The target was a MarR family transcriptional regulator from Lactobacillus.

Target sequence: MLNNKEINIIRKFNRQYVIALGVLNKKIFKTDLSWPEGRILEEIAEEAEITPIQIVNKLKIDKGYTSRIISQLEKKKLIEKIPDSQDRRSIKLVLTDKGLEAYKSIDIRSNDQINNLIENLPDSQQIEFFESIKHANRLLFGSEGK

Starting binder sequence: SEEEELADAYFDLLEDVYAEQLRKFALGEVSFEEAIAEGRSAMEAAKAEVAGNPKAIREFEGQFKEFLKMLQFLKL

Predicted starting complex, target first:
């Protein structure tokens, strides 16, 4: 069992890392999108024909909150709502061309944020950081190949 | 519509307030309780401005719930 000092080190890392990743910023770095907008846009990009209810269930976020964000993405012309071909009462979400461009920009920015975080470390320490994260992931979340 | 634009404006304003409080808490500039109080005060003020729009009120309450989840995560 970890002592209070060890627990506090983990808690401090959690807070500092969230700040370093820019997750608490109003907008994703150099974009017009909030972090929640970006997160939902990514789900639509990565899962074809996803519905708002599926997003709510997958991300475990509030339905009303999700609904407003989807409305804002549609207003920005980044997504479209289309009826399910089998059930007109069901709405599925798809990216527009503008939405695809925004999604690609977020992905590049996310990679840039990781690179910026570690770029001042020597190459060997960049690898050491990666290995530390990889080990932590395995310990906390287990094998990906269950 | 003007009703939807007003709701969007207050939703965005609340996002600004919540992002600021989350950052201040993470940096140790405000307590957990102070961040909650500021966020709740802003939410209640926004709800008053859209009092005739029950949909927007529920959305603002959901937004506050998401702010609390993140604040609790940072407290851990």
């Amino acid at each position: 069992m970890l002592n209070n000092k060890e627990i506090n080190i983990i808690r401090k890392f959690n807070r500092q890392y969230v700040i370093a990743l820019g997750v608490l910023n109003k907008k994703i770095f150099k974009t017009d999108l909030s972090w929640p907008e970006g997160r939902i846009l990514e789900e639509i990009a990565e899962e074809a024909e996803i519905t708002p209810i599926q997003i709510v269930n997958k991300l475990k976020i509030d339905k009303g909150y999700t609904s407003r964000i989807i409305s804002q993405l549609e207003k920005k012309k980044l997504i479209e709502k289309i009826p399910d071909s089998q059930d007109r009462r069901s709405i599925k979400l798809v990216l527009t061309d503008k939405g695809l461009e925004a999604y690609k920009s977020i992905d590049i920015r996310s990679n840039d944020q990781i690179n910026n975080l570690i770029e001042n470390l020597p190459d060997s320490q960049q690898i050491e950081f990666f290995e530390s994260i990889k080990h932590a992931n395995r310990l906390l979340f287990g094998s990906e190949g269950k | 519509s003007e009703e939807e634009e007003l709701a969007d404006a207050y939703f965005d304003l609340l996002e600004d307030v919540y992002a600021e409080q989350l950052r201040k808490f993470a940096l140790g500039e405000v307590s957990f309780e102070e961040a909650i109080a500021e966020g709740r005060s802003a939410m209640e003020a926004a709800k008053a401005e859209v009092a005739g729009n029950p949909k927007a009120i529920r959305e603002f309450e959901g937004q506050f719930k998401e702010f609390l989840k993140m604040l609790q995560f940072l407290k851990l």

Every structure and every verdict on binding here came from computation, and none was measured.

## Mutant 1: binder position 22

Against the target, leucine 22 to glutamine made for a better predicted binder, and this mutant became the incumbent. Position 22, in the binder's first helix, only grazed the target's Leu24 with either side chain. The new contact appeared elsewhere, where the binder's Met70 settled against that same leucine. The benefit may therefore have been indirect, since nothing at position 22 itself accounted for it.

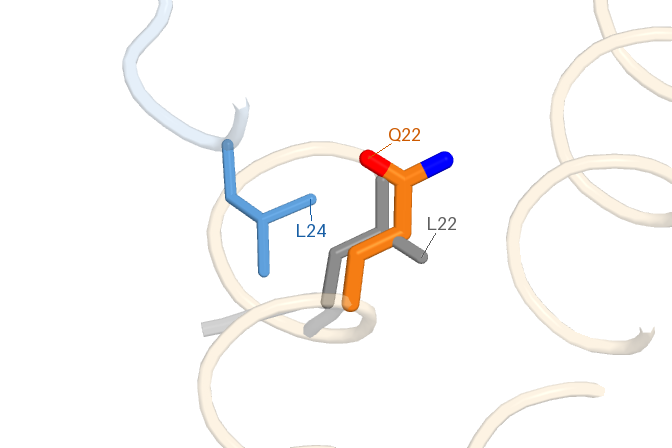
Leucine 22 to glutamine beside the target's Leu24, with the old side chain in gray, the new one in orange and the target in blue. In every panel, a dashed line is a polar contact in that particular model; the description keeps to bonds found in a majority of the models.

## Mutant 2: binder position 16

For the aspartate 16 to serine variant, predicted binding persisted essentially unchanged, and the incumbent stayed. In the first helix, Asp16 had lain against the target's Lys26 and formed a salt bridge with it. Serine remained in contact and made a hydrogen bond instead. A neutral polar partner apparently served this lysine about as well as a charged one.

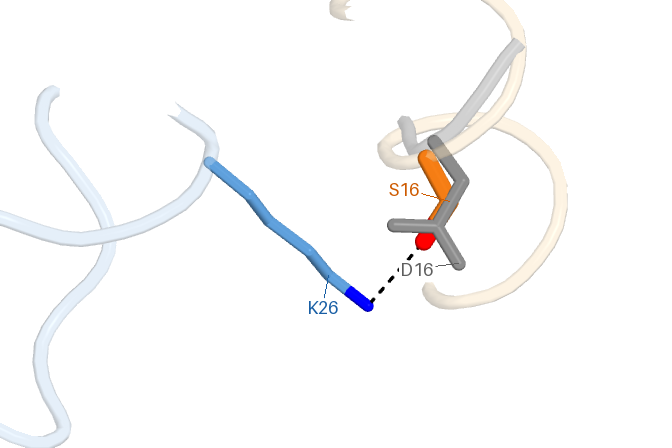
Aspartate 16 to serine, with the target's Lys26.

## Mutant 3: binder position 76

The way I read the prediction, leucine 76 to methionine was a non-event for binding, and it was not kept. This residue ended the binder chain, just beyond the third helix, and made a backbone hydrogen bond with the target's Arg11 both before and after. A bond of that kind need not depend on the side chain, which probably explained the indifference.

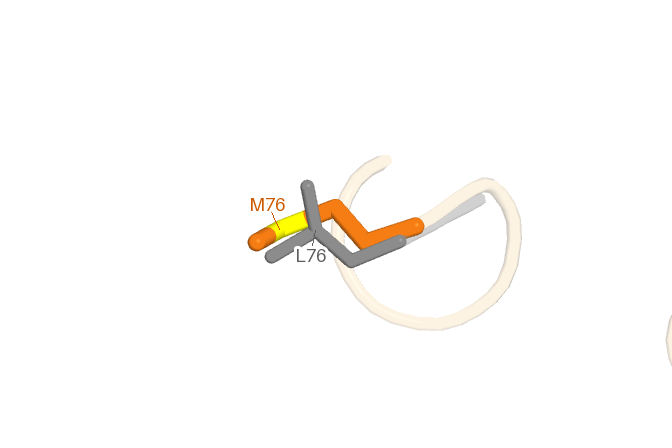
Leucine 76 to methionine, with no target residue near enough to be drawn.

## Mutant 4: binder position 66

Glutamate 66 to leucine, compared with the incumbent, was predicted to reduce affinity sharply and was dropped. From the third helix, Glu66 had rested against the target's Ile61, Asp62 and Tyr65 and hydrogen-bonded to the backbone of Asp62. Leucine held on to Tyr65 alone.

Farther off, the binder's Glu4 lost a salt bridge to the target's Arg68 and its Asp12 lost a hydrogen bond to the target's Gln72, although its Arg23 reached the target's Leu24. I suspect the carboxylate anchored the helix to the target's loop, a job that a hydrocarbon side chain could not take over.

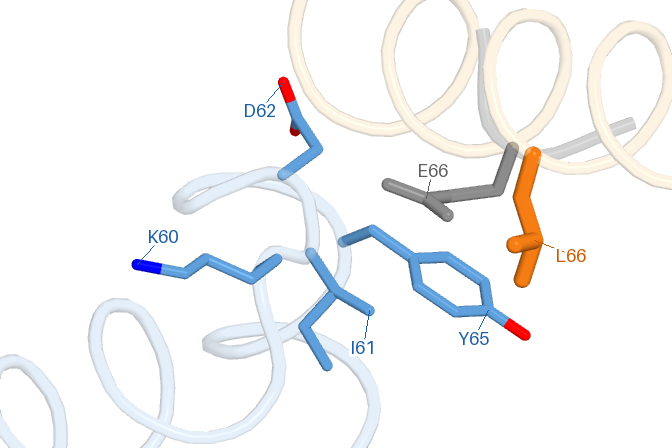
Glutamate 66 to leucine, with the target's Lys60, Ile61, Asp62 and Tyr65.

## Mutant 5: binder position 75

Basically, lysine 75 to glutamine pushed predicted binding nowhere, so the incumbent stood. At the end of the third helix, Lys75 had made a backbone hydrogen bond with the target's Arg11. Glutamine kept it and added another with the target's Arg15. Removing a positive charge near arginines might have been expected to help, but these contacts involved the backbone, and the side chain seemed to matter little.

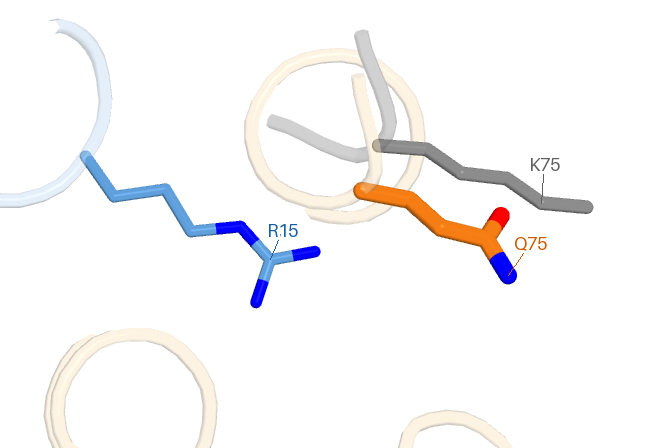
Lysine 75 to glutamine, with the target's Arg15.

## Mutant 6: binder position 70

Against the target, methionine 70 to asparagine made for a worse binder in the model, and it was discarded. Met70 had extended from the third helix to the target's Leu24, whereas asparagine found no lasting contact. The binder's Arg23 moved against Leu24 without making up the difference. Asparagine was probably too short and too polar to cover a leucine as the long, nonpolar methionine had.

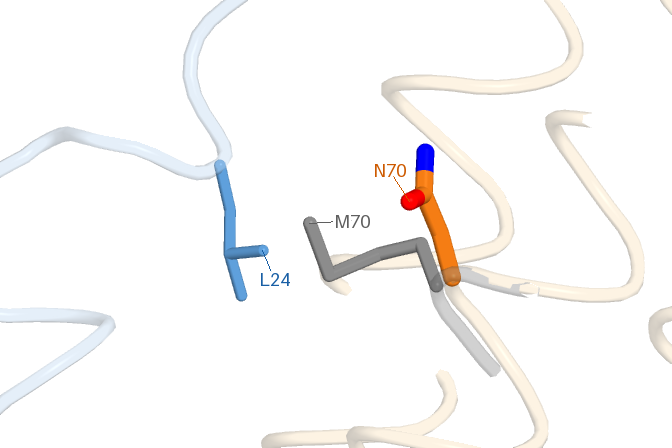
Methionine 70 to asparagine, with the target's Leu24.

## Mutant 7: binder position 19

For the alanine 19 to leucine variant, computed binding improved, and it became the incumbent, with Gln22 carried along. Ala19, in the first helix, had only just reached the target's Leu24 and Lys26. Leucine made firm contact with both. The binder's Gln22 also closed onto Leu24, while its Leu74 drew away from that residue.

The likely explanation was that the larger side chain filled space a methyl group had left empty. A leucine and the aliphatic stem of a lysine both offer suitable surfaces for such a nonpolar partner.

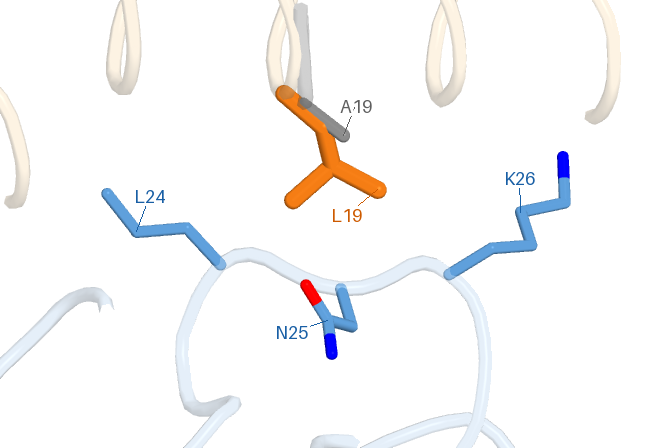
Alanine 19 to leucine, with the target's Leu24, Asn25 and Lys26.

## Mutant 8: binder position 66

The way I see it, glutamate 66 to lysine was a large loss for predicted binding, and Glu66 was retained. Like leucine, lysine touched only the target's Tyr65, giving up Ile61, Asp62 and the backbone hydrogen bond. The salt bridge from the binder's Glu4 to the target's Arg68 also went.

A positive charge might have looked attractive beside Asp62, but no salt bridge formed. Since a neutral and a basic replacement both fared so poorly, the common cause was probably the missing carboxylate and its hold on the target's main chain.

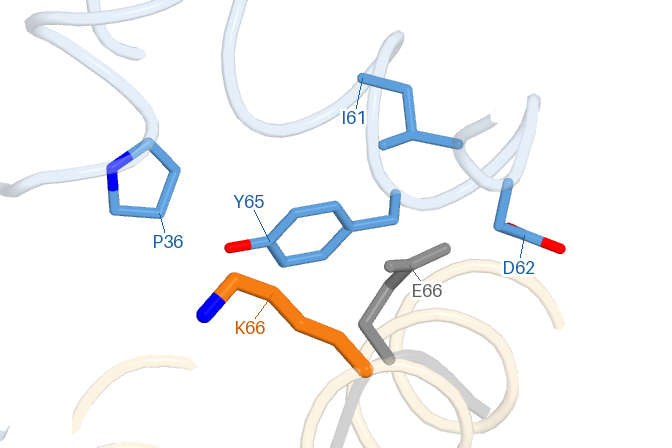
Glutamate 66 to lysine, with the target's Pro36, Ile61, Asp62 and Tyr65.

## Mutant 9: binder position 74

Leucine 74 to glutamine was predicted to lower affinity relative to the incumbent, and it was set aside. Leu74, late in the third helix, had made a backbone hydrogen bond with the target's Arg15. Glutamine merely brushed Arg15 and Leu24 of the target. The binder's Lys75 lost its own backbone bond to Arg15, and its Met70 came off Leu24. A side-chain change that disturbed backbone bonds suggested that the leucine had helped seat this end of the helix.

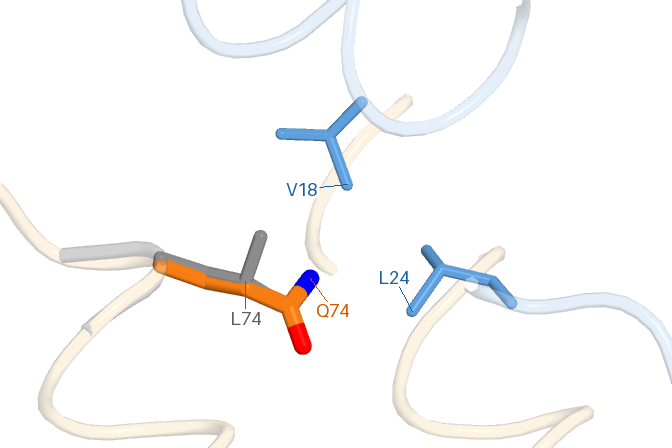
Leucine 74 to glutamine, with the target's Val18 and Leu24.

## Mutant 10: binder position 11

Basically, phenylalanine 11 to tryptophan left computed binding where it was, and it was not adopted. From the first helix, Phe11 had nestled among the target's Tyr65, Arg68, Ile69 and Gln72. Tryptophan kept Tyr65 and Arg68 but not the others. The binder's Ala7 gained a backbone hydrogen bond with Arg68, while its Glu4 lost the salt bridge there and its Lys55 moved away from that like charge. These shifts may have roughly cancelled, with the larger ring still covering the tyrosine and arginine.

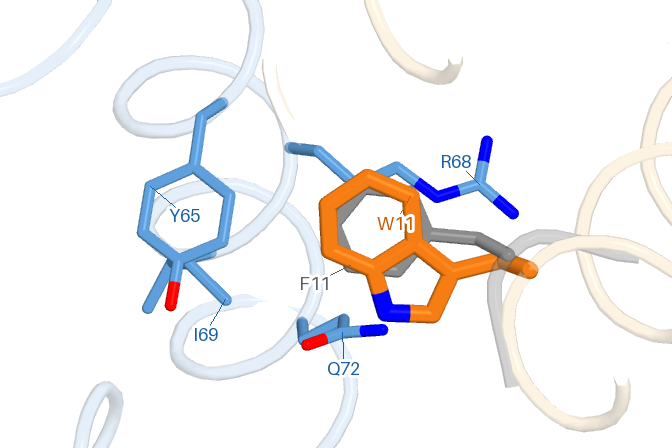
Phenylalanine 11 to tryptophan, with the target's Tyr65, Arg68, Ile69 and Gln72.

## Mutant 11: binder position 23

Against the target, arginine 23 to lysine made for an essentially unchanged binder in the prediction, and arginine stayed. Both side chains leaned from the first helix onto the target's Leu24, presumably through their aliphatic stems. Lysine added a hydrogen bond to the target's Asn25, while the binder's Asp16 stopped resting against the target's Lys26. Either long, basic residue seemed adequate here.

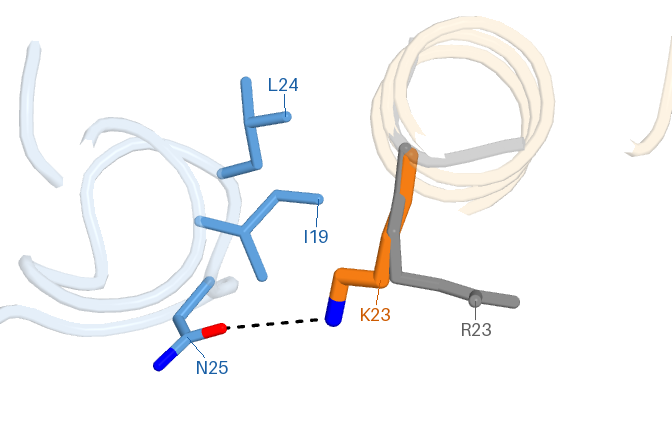
Arginine 23 to lysine, with the target's Ile19, Leu24 and Asn25.

## Mutant 12: binder position 59

For the glutamate 59 to tyrosine variant, modelled binding deteriorated, and the incumbent held. Glu59, in the third helix, had lain over the target's Gly64 and Arg68 and formed a salt bridge with the arginine. Tyrosine covered the same residues but could not pair charges.

The binder's Asp8 drew closer to Arg68, but its Glu4 lost a salt bridge there, and its Asp12 lost a backbone hydrogen bond with the target's Lys26. I inferred that covering this surface was insufficient without the negative charge.

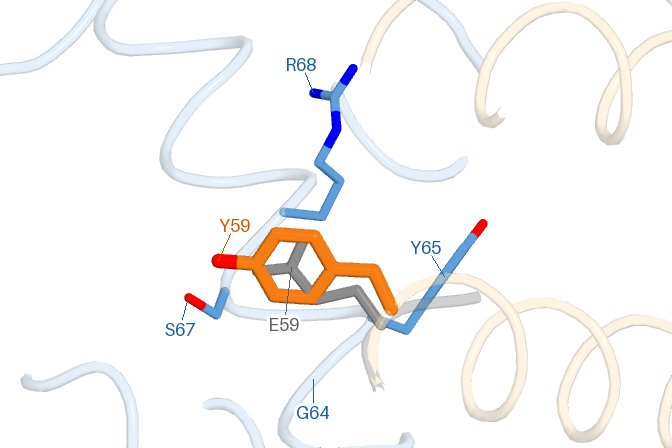
Glutamate 59 to tyrosine, with the target's Gly64, Tyr65, Ser67 and Arg68.

## Mutant 13: binder position 19

As I read the calculation, leucine 19 to methionine was a loss for binding, so Leu19 remained. Methionine still met the target's Leu24 but let go of Lys26, and the binder's Asp12 lost its backbone hydrogen bond with that lysine. The return of the binder's Leu74 to Leu24 did not compensate. Both side chains are nonpolar, so shape was the likelier issue, with the branched leucine spanning the site better than a slender, flexible chain.

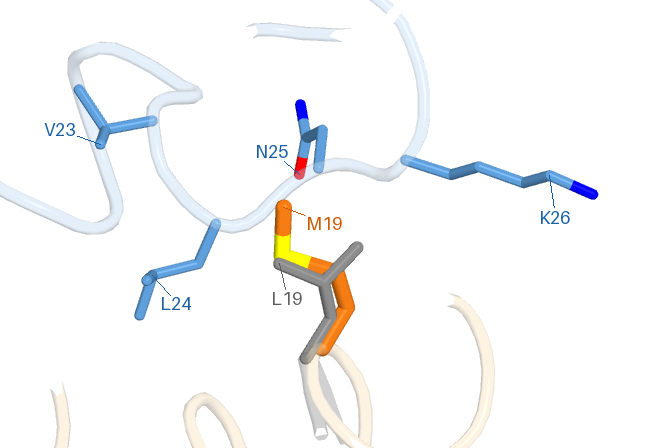
Leucine 19 to methionine, with the target's Val23, Leu24, Asn25 and Lys26.

## Mutant 14: binder position 19

Leucine 19 to tyrosine, set against the incumbent, was predicted to reduce affinity and was not carried forward. Tyrosine kept the contacts with the target's Leu24 and Lys26 and reached Asn25 as well. However, the binder's Gln22 came away from Leu24, and its Leu74 and Lys75 lost their backbone hydrogen bonds with the target's Arg15, though Leu74 regained Leu24.

The ring may have been bulky enough to shift the neighbouring contacts. Taken with alanine and methionine, this suggested a site that favored leucine's particular size and shape.

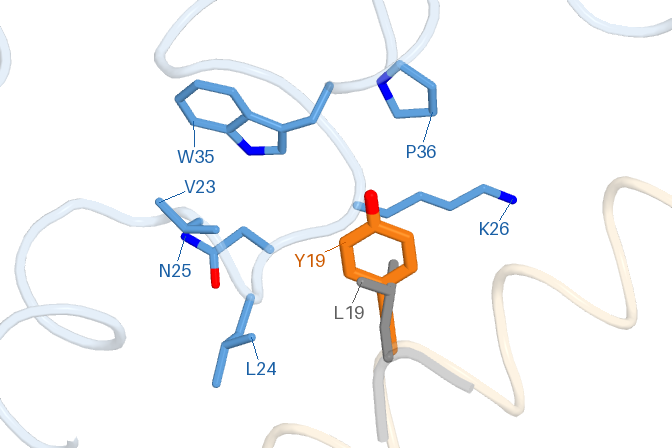
Leucine 19 to tyrosine, with the target's Val23, Leu24, Asn25, Lys26, Trp35 and Pro36.

## Mutant 15: binder position 11

Basically, phenylalanine 11 to glutamine pushed predicted binding downward, and phenylalanine was kept. Glutamine stayed against the target's Arg68 and hydrogen-bonded to Gln72, but lost Tyr65 and Ile69. Elsewhere, the binder's Glu66 loosened against the target's Asp62, and its Glu4 lost the salt bridge to Arg68. Tryptophan had shed Ile69 and that salt bridge without a net penalty, so the missing aromatic contact with Tyr65 was the more plausible cause.

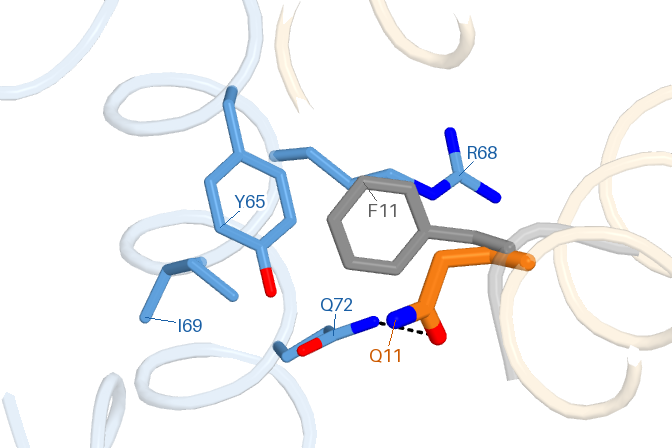
Phenylalanine 11 to glutamine, with the target's Tyr65, Arg68, Ile69 and Gln72.

## Mutant 16: binder position 73

Against the target, phenylalanine 73 to leucine made for a binder of much the same predicted strength, and the incumbent was unchanged. Phe73, in the third helix, had only skimmed the target's Val18. Leucine made no persistent contact, while the binder's neighbouring Leu74 settled against the target's Leu24. This ring had apparently contributed little to the interface.

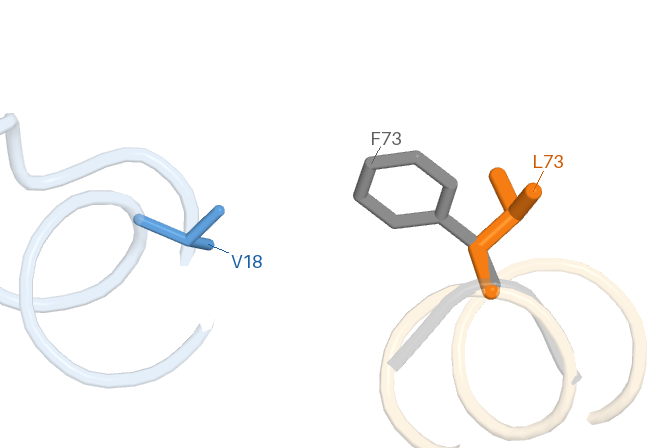
Phenylalanine 73 to leucine, with the target's Val18.

## Mutant 17: binder position 11

For the phenylalanine 11 to leucine variant, computed binding weakened, and the replacement was dropped. Leucine retained the target's Arg68 but lost Tyr65, Ile69 and Gln72. The binder's Glu59 also slipped off the target's Gly64, and the salt bridge from the binder's Glu4 to Arg68 again disappeared.

Nonpolar character alone did not seem to suffice. Phenylalanine and tryptophan both reached Tyr65 and fared alike, whereas glutamine and leucine missed it and fared worse, which pointed to a need for a broad aromatic face.

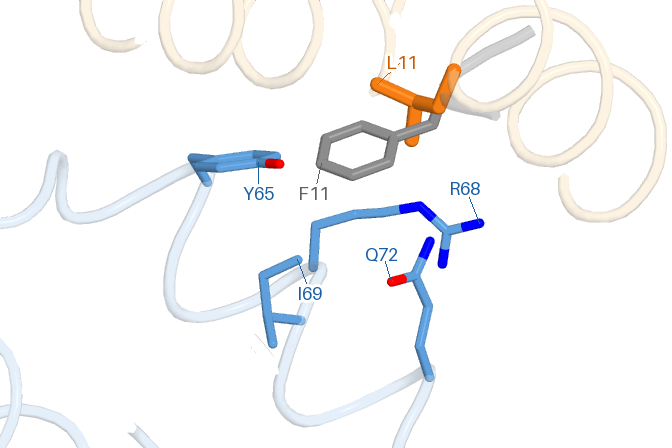
Phenylalanine 11 to leucine, with the target's Tyr65, Arg68, Ile69 and Gln72.

## Mutant 18: binder position 59

The way I see it, glutamate 59 to histidine was a predicted loss for binding, and Glu59 stayed. Histidine lay over the target's Gly64 and Arg68 as glutamate had, but offered the arginine a hydrogen bond in place of the salt bridge. The binder's Asp16 also eased away from the target's Lys26. As with tyrosine, the binder's Lys55 moved clear of Arg68, yet relieving that like-charge approach was not enough. Both results suggested that the acid itself mattered.

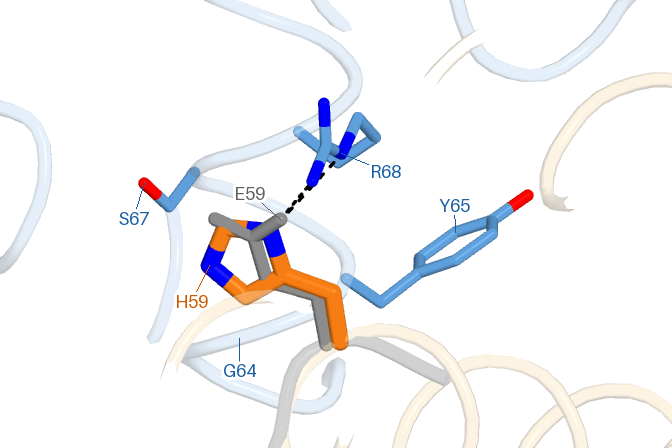
Glutamate 59 to histidine, with the target's Gly64, Tyr65, Ser67 and Arg68.

## The resulting design and what the target favored

The best design carried leucine 22 to glutamine and alanine 19 to leucine. It was predicted to bind far better than the starting design, and its interface was modelled with confidence.

Final binder sequence: SEEEELADAYFDLLEDVYLEQQRKFALGEVSFEEAIAEGRSAMEAAKAEVAGNPKAIREFEGQFKEFLKMLQFLKL

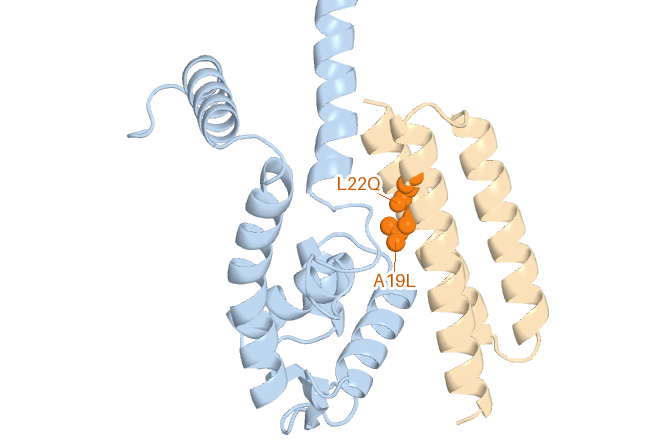
The whole final complex, with the target in pale blue, the binder in pale orange and the side chains that differ from the start as orange spheres.

Around the target's Leu24 and Lys26, the predictions favored well-fitted nonpolar contact. Leucine at binder position 19 did better than alanine, methionine or tyrosine, and methionine at 70 did better than asparagine. Glutamine was preferred to leucine at 22, for reasons that remained unclear. Leucine was preferred to glutamine at 74, perhaps because it supported the nearby backbone bonds to the target's Arg15.

Around the target's Asp62, Tyr65 and Arg68, the predictions favored an aromatic ring at binder position 11 and glutamates at 59 and 66. Glu59 paired with Arg68, and Glu66 bonded to the backbone of Asp62. Binder positions 16, 23, 73, 75 and 76 each tolerated the one replacement tried, without benefit.

The change to avoid above all was replacing the binder's Glu66, which brought the largest predicted losses. The predictions also disfavored giving up the charge at 59 or the ring at 11, and an added hydrogen bond or a wider contact was no guarantee of better computed binding.